The target is a putative Se/S carrier protein-like domain-containing protein from Slackia heliotrinireducens. Its site consists of a long loop, the strands on either side and a little of a nearby helix.

Target sequence: MKLFKRSEGTKETLFVTFDTTTDALSFKAHAQSLGLEGKLGMIPRSLSADCGMAWEEPDRNEERLVEAIRSEGEGCHGPHRI

The starting binder is an antibody Fv: VH: QVQLVQSGAEVKKPGSSVKVSCKASGGSIYIFIISWVRQAPGQGLEWMGWIVPLLDETNYAQKFQGRVIITADESSNTAYMELNSLKSEDTAVYYCAKDQLRTDSSSGTGYFSGLDIWGQGTMVTVSS VL: DIVLTQTPLSLPVSLGDQASISCRSSQSLLASSGNTYLHWYLQKPGQSPKLLIYKVSNRASGVPDRFSGSGSGTDFTLKISRVEAEDLGVYFCSQDSEDYRYTFGAGTKLELK

Here is the predicted structure of the unmutated complex.
């Protein structure tokens, strides 16, 4: 996906934000190893963090996403709904 | 310090294509947002699109959708802009310019803080 | 696309004058996060544009404190407290609020009387 979804998709998606670029890339690798469906993209304008990237995940995976955030530790924040 | 150095001036015929290069030094384009901005003689600045190589993501201004292709080659640390089906009104100086995905802790400049480094520009003249 | 309207298009000055340039947006640039992605550039004759002010009021590295930016929502101003010869050129505002897509104002030429 080349762009953030601007419409209805954000109601059905969750975001993870990060302290650093390294945190974002580490989370991506972890999430992919767990079979999560999301991807990194540019942080939505409605969110603010120290890293300009965010992970976008389908809402249906919320429980697994929360587990992934917890296991990655301090540099990952969320999930966020916008 | 980051620098962006562009390829040299080009003279093209209508209907042809041009590909301008933008080589970065002092930093990796992988973590940049590279925009292409053009300026016709005596005119203002016109954004054409950007690429974020880390995300493999592009965004094009609607005016150029279907005619512009922006790419990046991480191994050569170079971004490219290709404009197809050239017309005389495409005569302009073409700039690459960068923004970044992370806060620069040394300067305190945050991400998405405007186009802070620009290439020197590449004159493309389209004439029959 | 978001339209930025700059006024004036030409601003004749004497060295040492104060200068004020307006940029007005067709819609609010305030993001719900509280950020406003409105920036100012100077293009000196024969040169590439150079970033002066980012996110309304923050001076870019190396920019003298005689430059200041202000505004909110749809109305923004760049001020130069005492114009120097090196400040002459064309000033552009830009925004990249909606989907990170850039638009620019038409420019304001700061020139000697």
């Amino acid at each position: 996906m080349k762009l953030f979804k601007r419409s209805e998709g954000t109601k059905e998606t969750l975001f993870v934000t990060f302290d650093t670029t390294t945190d974002a890339l580490s989370f991506k690798a972890h999430a992919q190893s767990l079979g999560l469906e999301g991807k990194l993209g540019m942080i939505p304008r409605s969110l603010s963090a120290d890293c300009g990237m965010a992970w976008e995940e389908p809402d249906r995976n919320e429980e697994r996403l929360v587990e992934a955030i917890r296991s990655e530790g301090e540099g990952c924040h969320g999930p966020h709904r916008i | 310090q980051v620098q962006l150095v562009q390829s040299g001036a080009e003279v093209k015929k209508p209907g042809s294509s041009v590909k301008v290069s933008c080589k970065a030094s002092g930093g990796s384009i992988y973590i940049f947002i590279i925009s292409w901005v053009r300026q016709a003689p005596g005119q203002g600045l016109e954004w054409m699109g950007w690429i974020v190589p880390l995300l493999d993501e592009t965004n094009y201004a609607q005016k150029f959708q279907g005619r512009v292709i922006i790419t990046a080659d991480e191994s050569s640390n170079t971004a490219y802009m290709e404009l197809n089906s050239l017309k005389s009104e495409d005569t302009a100086v073409y700039y690459c310019a960068k923004d970044q995905l992370r806060t620069d802790s040394s300067s305190g400049t945050g991400y998405f803080s405007g186009l802070d480094i620009w290439g020197q520009g590449t004159m493309v003249t389209v004439s029959s | 696309d978001i339209v930025l309207t700059q006024t004036p298009l030409s601003l004749p000055v004497s060295l040492g004058d104060q200068a004020s340039i307006s940029c007005r947006s067709s819609q609010s640039l305030l993001a719900s996060s509280g950020n406003t992605y409105l920036h100012w550039y100077l293009q000196k004759p024969g040169q590439s544009p150079k970033l002066l002010i980012y996110k309304v009021s923050n001076r870019a590295s190396g920019v003298p404190d005689r430059f200041s930016g202000s505004g909110s929502g749809t109305d923004f101003t760049l001020k130069i407290s005492r114009v120097e010869a090196e400040d002459l050129g064309v000033y552009f505002c830009s925004q990249d609020s909606e989907d990170y897509r850039y638009t620019f104002g038409a420019g304001t030429k700061l020139e000697l009387k």

Binder residues carry H: for the heavy chain or L: for the light chain and are numbered sequentially along each. Target residues have no prefix. All structures and binding changes here are computed, and none is confirmed by measurement.

## Glycine in CDR-L1

Imagine the starting binder with L:p.Ser32Gly, replacing a serine that only grazes Ser46. How would its affinity compare?

Predicted affinity is roughly unchanged, so the start remains the running best. The glycine brushes Arg45 and Ser46. Elsewhere, H:Arg102 meets Thr21, L:Ser33 adds a backbone hydrogen bond with Arg45, and H:Ile33 leaves Met42. The removed side chain seems to contribute little.

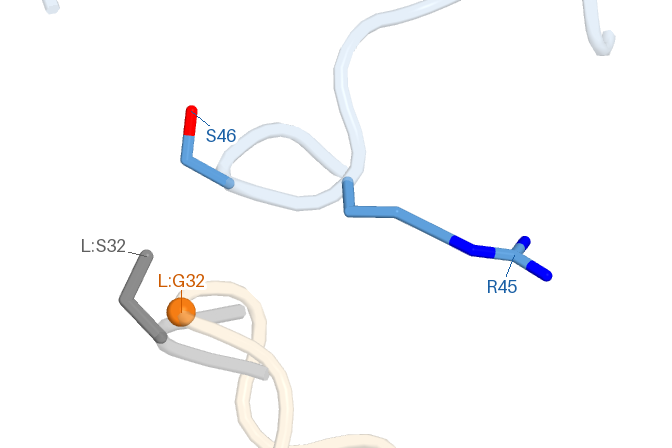
L:p.Ser32Gly is shown with the old side chain in gray, the new residue in orange and target residues Arg45 and Ser46 in blue. Here and below, any dashes link polar atoms that lie close in one sampled model; the text counts only contacts that most of the models share.

## Two prolines

H:Leu55 in CDR-H2 rests on Leu40, Gly41, Met42 and Met53. L:Tyr100 in CDR-L3 lies against Met42 and Arg45 and hydrogen-bonds to the Ile43 backbone. What does H:p.Leu55Pro + L:p.Tyr100Pro do to complex formation?

It is predicted to be strongly disfavoured, and the variant is dropped. No reliable bound arrangement emerges. Proline probably sacrifices packing and may distort either loop, though the two effects cannot be separated.

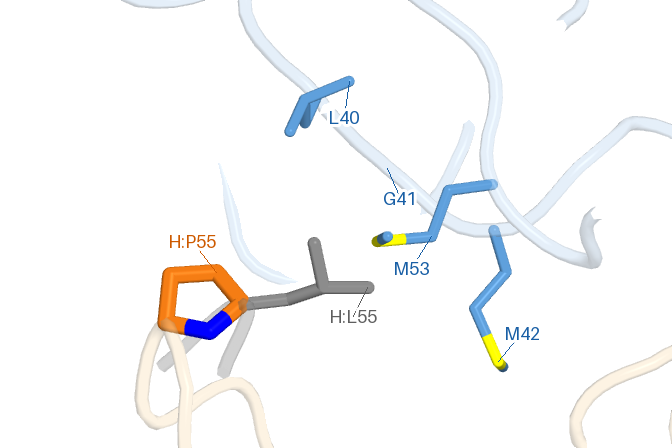
H:p.Leu55Pro is overlaid on the earlier pose beside Leu40, Gly41, Met42 and Met53.

## One methylene longer

L:Asn35 in CDR-L1 skims Ser48, while L:Asp99 in CDR-L3 has no lasting contact. Were the binder to carry L:p.Asn35Gln + L:p.Asp99Glu, how would it fare?

It is predicted to be on par with the running best, which stays. L:Gln35 still skims Ser48 and L:Glu99 finds no partner, as might be expected of conservative swaps at the margin.

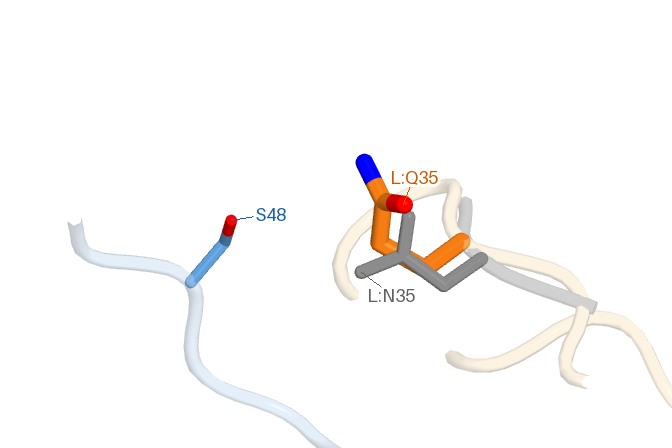
L:p.Asn35Gln is shown with Ser48.

## Leucine in CDR-L3

L:p.Tyr100Leu replaces the tyrosine that meets Met42, Ile43 and Arg45. Before it goes on an order sheet, does it help or hurt?

Predicted binding suffers badly, and the tyrosine stays. The model cannot place this variant with confidence. Leucine has neither a ring to lay against Arg45 nor a hydroxyl for the Ile43 backbone, suggesting that hydrophobicity alone is insufficient here.

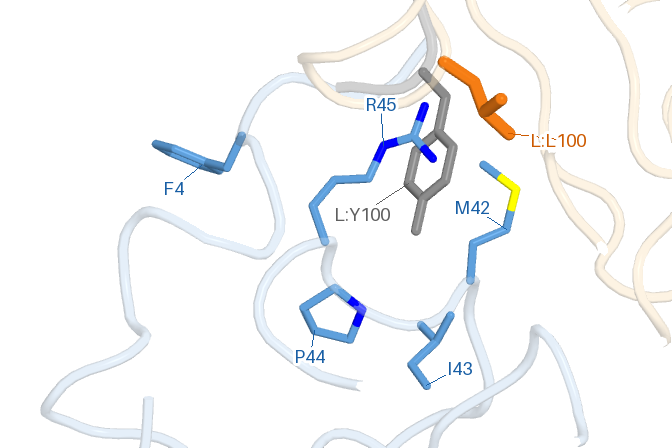
L:p.Tyr100Leu is shown with Phe4, Met42, Ile43, Pro44 and Arg45.

## Acids around Arg45

L:Tyr37 in CDR-L1 and L:Tyr100 both press against Arg45. Imagine a variant with L:p.Tyr37Glu + L:p.Tyr100Asp. How would its affinity compare?

Predicted affinity is far lower, and neither swap is kept. No dependable complex is found. Acids might seem natural partners for arginine, but these two apparently cannot replace the aromatic surfaces, and they may crowd negative charge near L:Asp96.

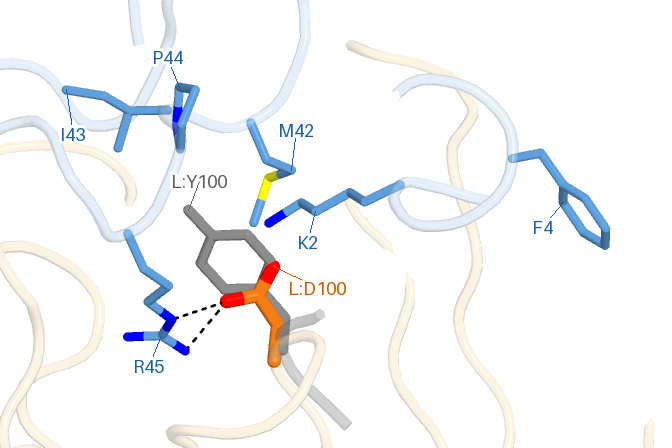
L:p.Tyr100Asp is shown with target residues including Met42, Ile43, Pro44 and Arg45.

## Tyrosine for an aspartate

L:Asp96 in CDR-L3 makes a salt bridge and a backbone hydrogen bond to Arg45. What does L:p.Asp96Tyr do to complex formation?

It is predicted to be heavily disfavoured, so the aspartate stays. With no trustworthy pose, the reason is an inference: tyrosine removes the arginine's countercharge and may be too large for the space.

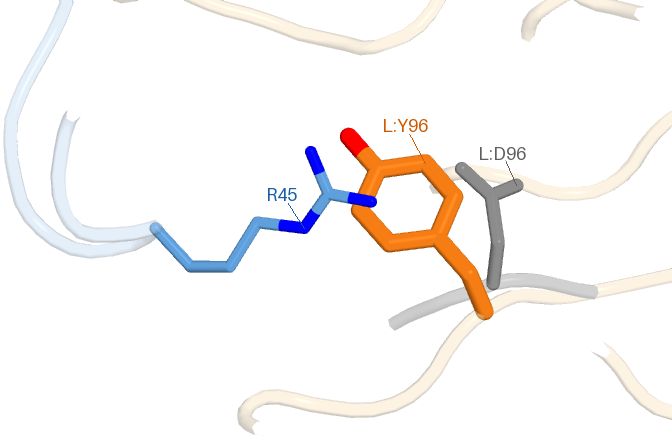
L:p.Asp96Tyr is overlaid on the earlier pose beside Arg45.

## A swap on each chain

H:Arg102 in CDR-H3 lightly brushes Thr21 and Asp50, and L:Ala31 in CDR-L1 sits against Arg45. Were the binder to carry H:p.Arg102Tyr + L:p.Ala31Leu, how would it fare?

It is predicted to fare better and becomes the running best, carrying both swaps forward. Each new residue keeps its predecessor's partners, while L:Ser33 loses its packing against Leu47. Leucine may cover more of Arg45, but the contacts do not explain the gain, and neither swap can take sole credit.

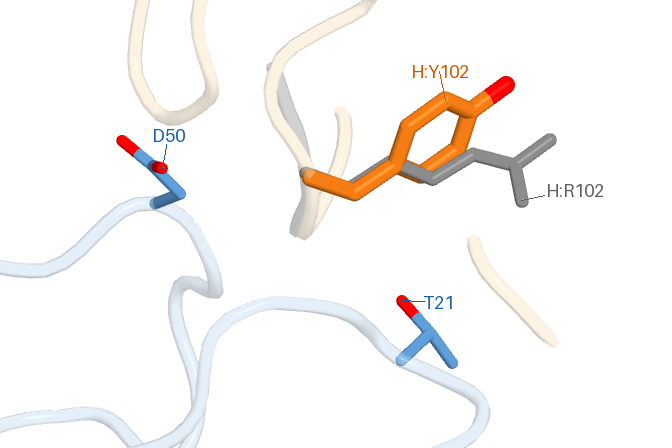
H:p.Arg102Tyr is shown with Thr21 and Asp50.

## Leucine and asparagine

H:Thr109 in CDR-H3 has no stable contact, and L:Ser33 in CDR-L1 hydrogen-bonds to the Arg45 backbone. Before H:p.Thr109Leu + L:p.Ser33Asn is ordered, what does it do to binding?

Predicted binding suffers, and the pair is set aside. H:Leu109 remains unengaged, while L:Asn33 bonds to the backbones of Arg45 and Leu47 and leans on Ser46. These added contacts leave the decline unexplained, and either swap could be responsible.

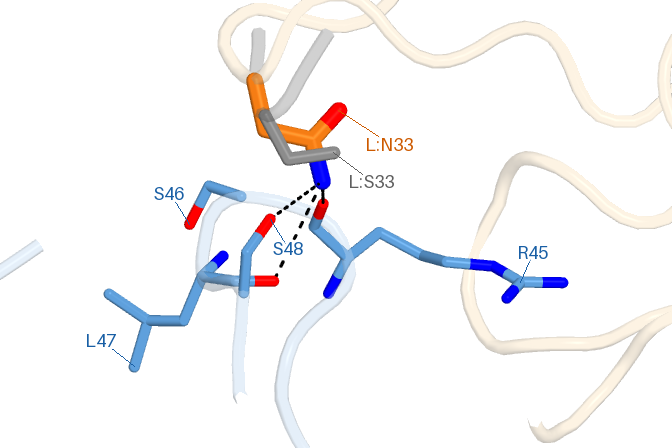
L:p.Ser33Asn is shown with Arg45, Ser46, Leu47 and Ser48.

## Two light-chain serines

L:Ser33 bonds to the Arg45 backbone, and L:Ser97 in CDR-L3 bonds to Arg45 through its own backbone. With L:p.Ser33Gln + L:p.Ser97Asp, how would affinity compare?

Computed affinity is comparable, and the running best stands. L:Gln33 bonds to the Ser46 backbone instead and lies along Ser46, Leu47 and Ser48, while H:Tyr111 gains contact with Ile43. L:Asp97 retains the backbone bond, which plausibly depends little on the side chain.

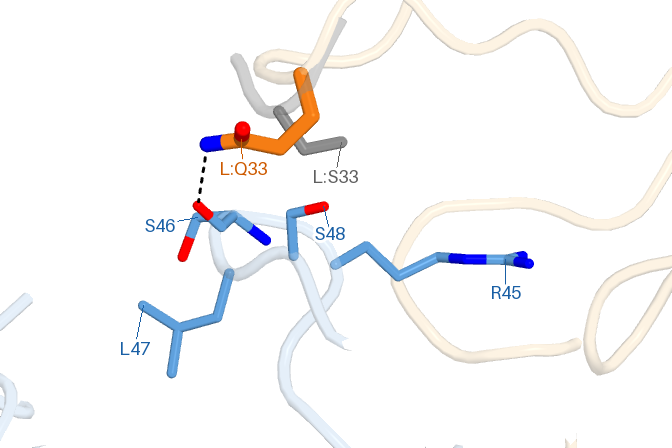
L:p.Ser33Gln is shown with Arg45, Ser46, Leu47 and Ser48.

## Two tryptophans

H:Val52 in CDR-H2 touches Met42. H:Leu101 in CDR-H3 nestles against Met42 and Met53 and shares a backbone hydrogen bond with Gly52. What does H:p.Val52Trp + H:p.Leu101Trp do to complex formation?

It is predicted to be strongly disfavoured, and both swaps are discarded. H:Trp52 reaches Met42, Gly52 and Met53, while H:Trp101 lies on Cys51 and Gly52, without the methionines or the backbone bond. H:Leu55 loses Met42, H:Leu54 loses Leu25 and H:Thr103 loses a backbone bond to Asp50, although H:Thr109 and H:Gly110 gain contacts around Ala49. The combined bulk probably disrupts a close fit.

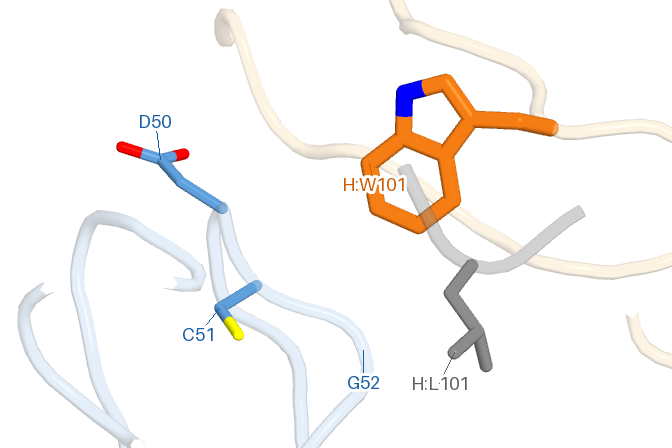
H:p.Leu101Trp is shown with Asp50, Cys51 and Gly52, the old binder overlaid on the new pose.

## Threonine in CDR-H3

H:Asp104 has no persistent contact with the target. Were the binder to carry H:p.Asp104Thr, how would it fare?

It is predicted to fare worse, so the aspartate remains. Threonine has no steady partner either, so contacts offer no explanation. The aspartate might support the loop's shape or charge balance.

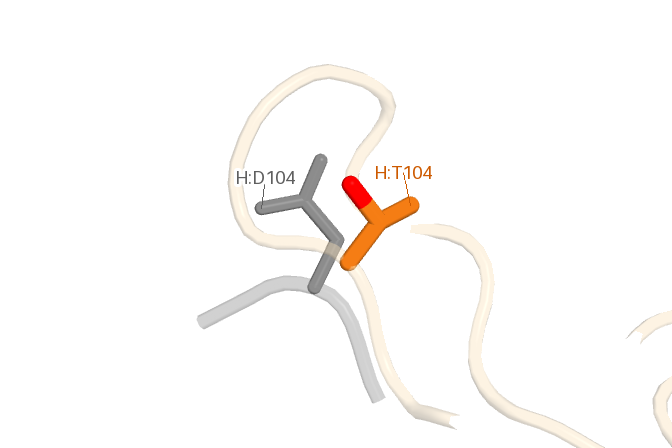
H:p.Asp104Thr is shown with no target residue close enough to draw.

## Small polar residues for tyrosines

H:Tyr111 in CDR-H3 lies along Ala49 to Gly52 and bonds to the Ala49 backbone, while L:Tyr100 meets Met42, Ile43 and Arg45. Before H:p.Tyr111Ser + L:p.Tyr100Asp is ordered, does it help or hurt?

Predicted binding suffers, and both tyrosines stay. H:Ser111 scarcely reaches the loop. L:Asp100 touches Met42 and forms a salt bridge with Arg45, but the Ile43 bond is gone, as is the bond from L:Ser97 to Arg45. H:Phe112 picks up Arg45 and L:Ser33 picks up Leu47. The gains apparently fall short of what the tyrosines supply.

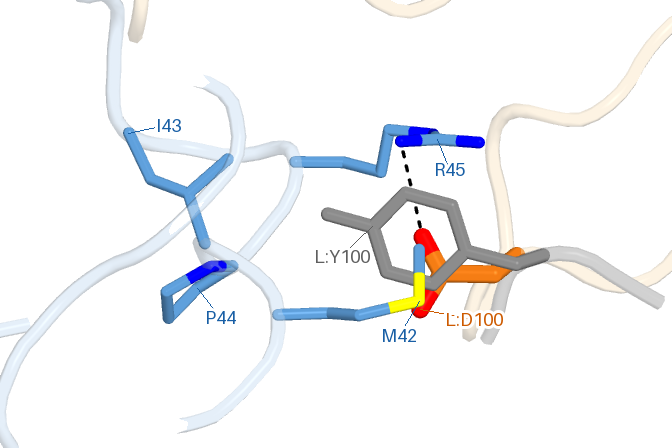
L:p.Tyr100Asp is shown with Met42, Ile43, Pro44 and Arg45.

## Leucine in a new background

In the current running best, L:Tyr100 still contacts Met42 and Arg45 and bonds to Ile43. Imagine L:p.Tyr100Leu alone here. How would affinity compare?

Predicted affinity is again far lower, and the swap is rejected. This time leucine is modelled against Met42 and Arg45, without the Ile43 bond. Merely reaching those side chains seems no substitute for a ring and hydroxyl.

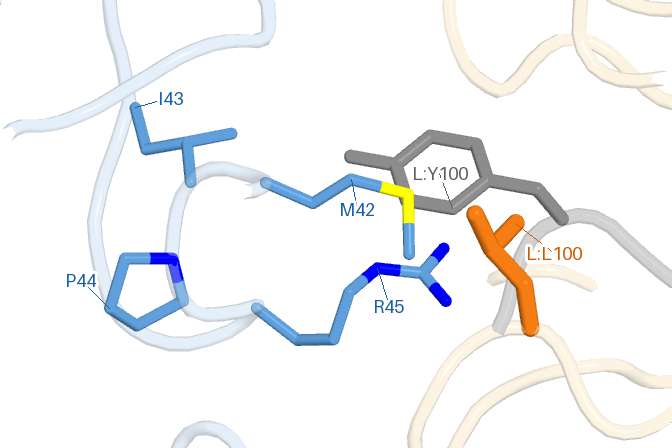
L:p.Tyr100Leu is shown with Met42, Ile43, Pro44 and Arg45.

## One ring added, one removed

H:Leu55 covers the strand residues Leu40, Gly41, Met42 and Met53, and L:Tyr37 flanks Arg45. What does H:p.Leu55Tyr + L:p.Tyr37Glu do to complex formation?

It is predicted to be sharply disfavoured, and the running best holds. The variant has no convincing docked position. Crowding at the strands or lost packing on Arg45 could be responsible. Both variants containing L:Glu37 do very poorly, but neither isolates it.

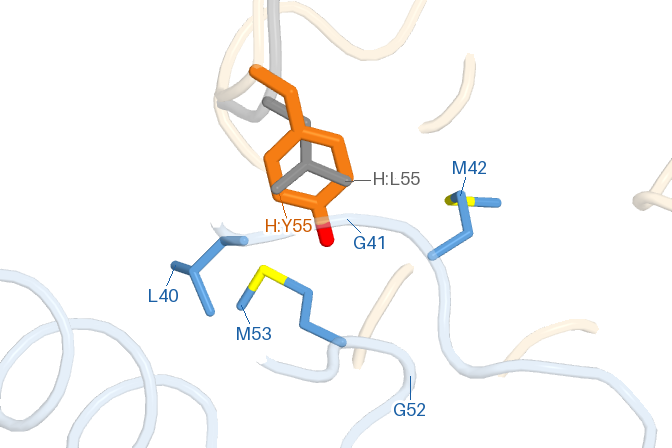
H:p.Leu55Tyr is overlaid on the earlier pose beside Leu40, Gly41, Met42, Gly52 and Met53.

## Serine for a glycine

H:Gly110 in CDR-H3 makes no sustained contact. Were the binder to carry H:p.Gly110Ser, how would it fare?

It is predicted to be on par with the running best and is not adopted. Serine also finds no regular partner, and the loop appears to have room for a small side chain.

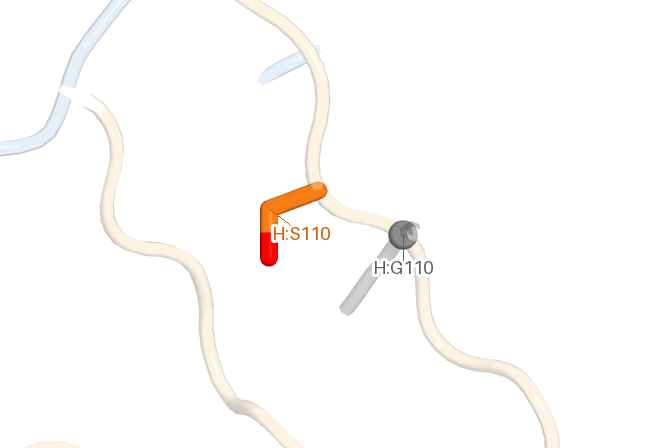
H:p.Gly110Ser is shown with no target residue near enough to draw.

## Two phenylalanines

H:Tyr111 and L:Tyr100 hydrogen-bond to the backbones of Ala49 and Ile43, respectively. Before H:p.Tyr111Phe + L:p.Tyr100Phe goes on an order sheet, what happens to binding?

It is predicted to weaken, and the tyrosines are retained. Both hydrogen bonds vanish. L:Phe100 rests on Met42, Ile43 and Arg45, H:Phe111 shifts to Met42, Ile43 and Gly52, and H:Leu54 leaves Leu25. At least one hydroxyl probably matters, perhaps by anchoring its ring.

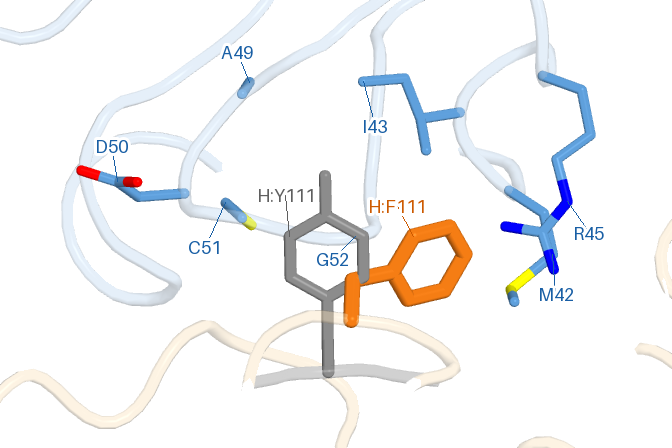
H:p.Tyr111Phe is shown with Met42, Ile43, Arg45 and Ala49 through Gly52.

## Tryptophan in CDR-L1

L:Leu31 lies against Arg45. Imagine a variant differing from the running best only by L:p.Leu31Trp. How would its affinity compare?

Predicted affinity is higher, and this becomes the running best. L:Trp31 keeps Arg45 and extends to Ser46. Its broad indole ring likely covers more of the loop than leucine can.

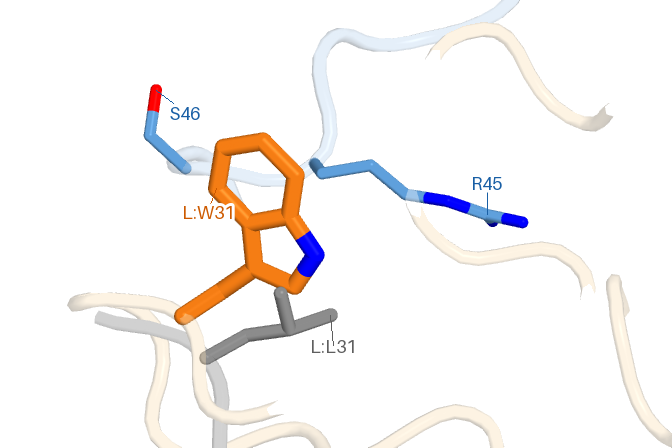
L:p.Leu31Trp is shown with Arg45 and Ser46.

## What does this target want from a binder?

The best design overall carries H:p.Arg102Tyr + L:p.Ala31Trp. It is predicted to bind better than the start, with moderate confidence in the modelled interface.

Final sequence: VH: QVQLVQSGAEVKKPGSSVKVSCKASGGSIYIFIISWVRQAPGQGLEWMGWIVPLLDETNYAQKFQGRVIITADESSNTAYMELNSLKSEDTAVYYCAKDQLYTDSSSGTGYFSGLDIWGQGTMVTVSS VL: DIVLTQTPLSLPVSLGDQASISCRSSQSLLWSSGNTYLHWYLQKPGQSPKLLIYKVSNRASGVPDRFSGSGSGTDFTLKISRVEAEDLGVYFCSQDSEDYRYTFGAGTKLELK

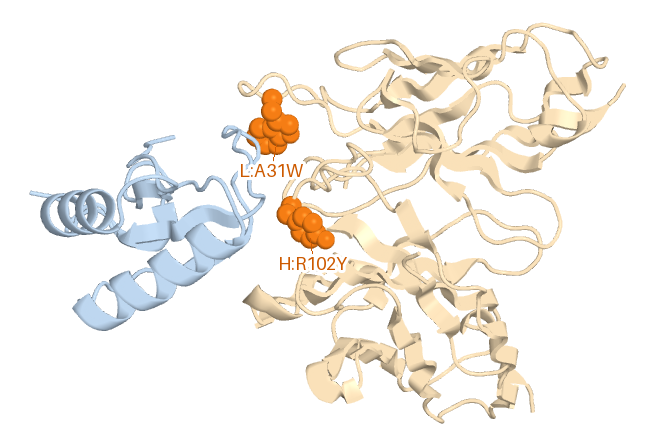
The whole final complex shows the target in pale blue, the binder in pale orange and the side chains that differ from the start as orange spheres.

The predictions favour surrounding Arg45 with an acid at L:Asp96 and aromatic rings at L:Trp31, L:Tyr37 and L:Tyr100. Single swaps support all of these except L:Tyr37. They also favour tyrosines that bond to the target loop's backbone, L:Tyr100 at Ile43 and H:Tyr111 at Ala49, though the latter is changed only in pairs.

The patch around Met42 and Met53 appears to suit close hydrophobic packing from H:Leu54, H:Leu55 and H:Leu101, with H:Trp50 and H:Phe112 alongside. Modest swaps at marginal positions such as L:Ser32, L:Asn35 and H:Gly110 make little predicted difference.

The predictions argue against trading the rings around Arg45 for acids, leucine at L:Tyr100, paired prolines in the contact loops and paired tryptophans at H:Val52 and H:Leu101. They also favour keeping H:Asp104, even though it has no steady contact with the target.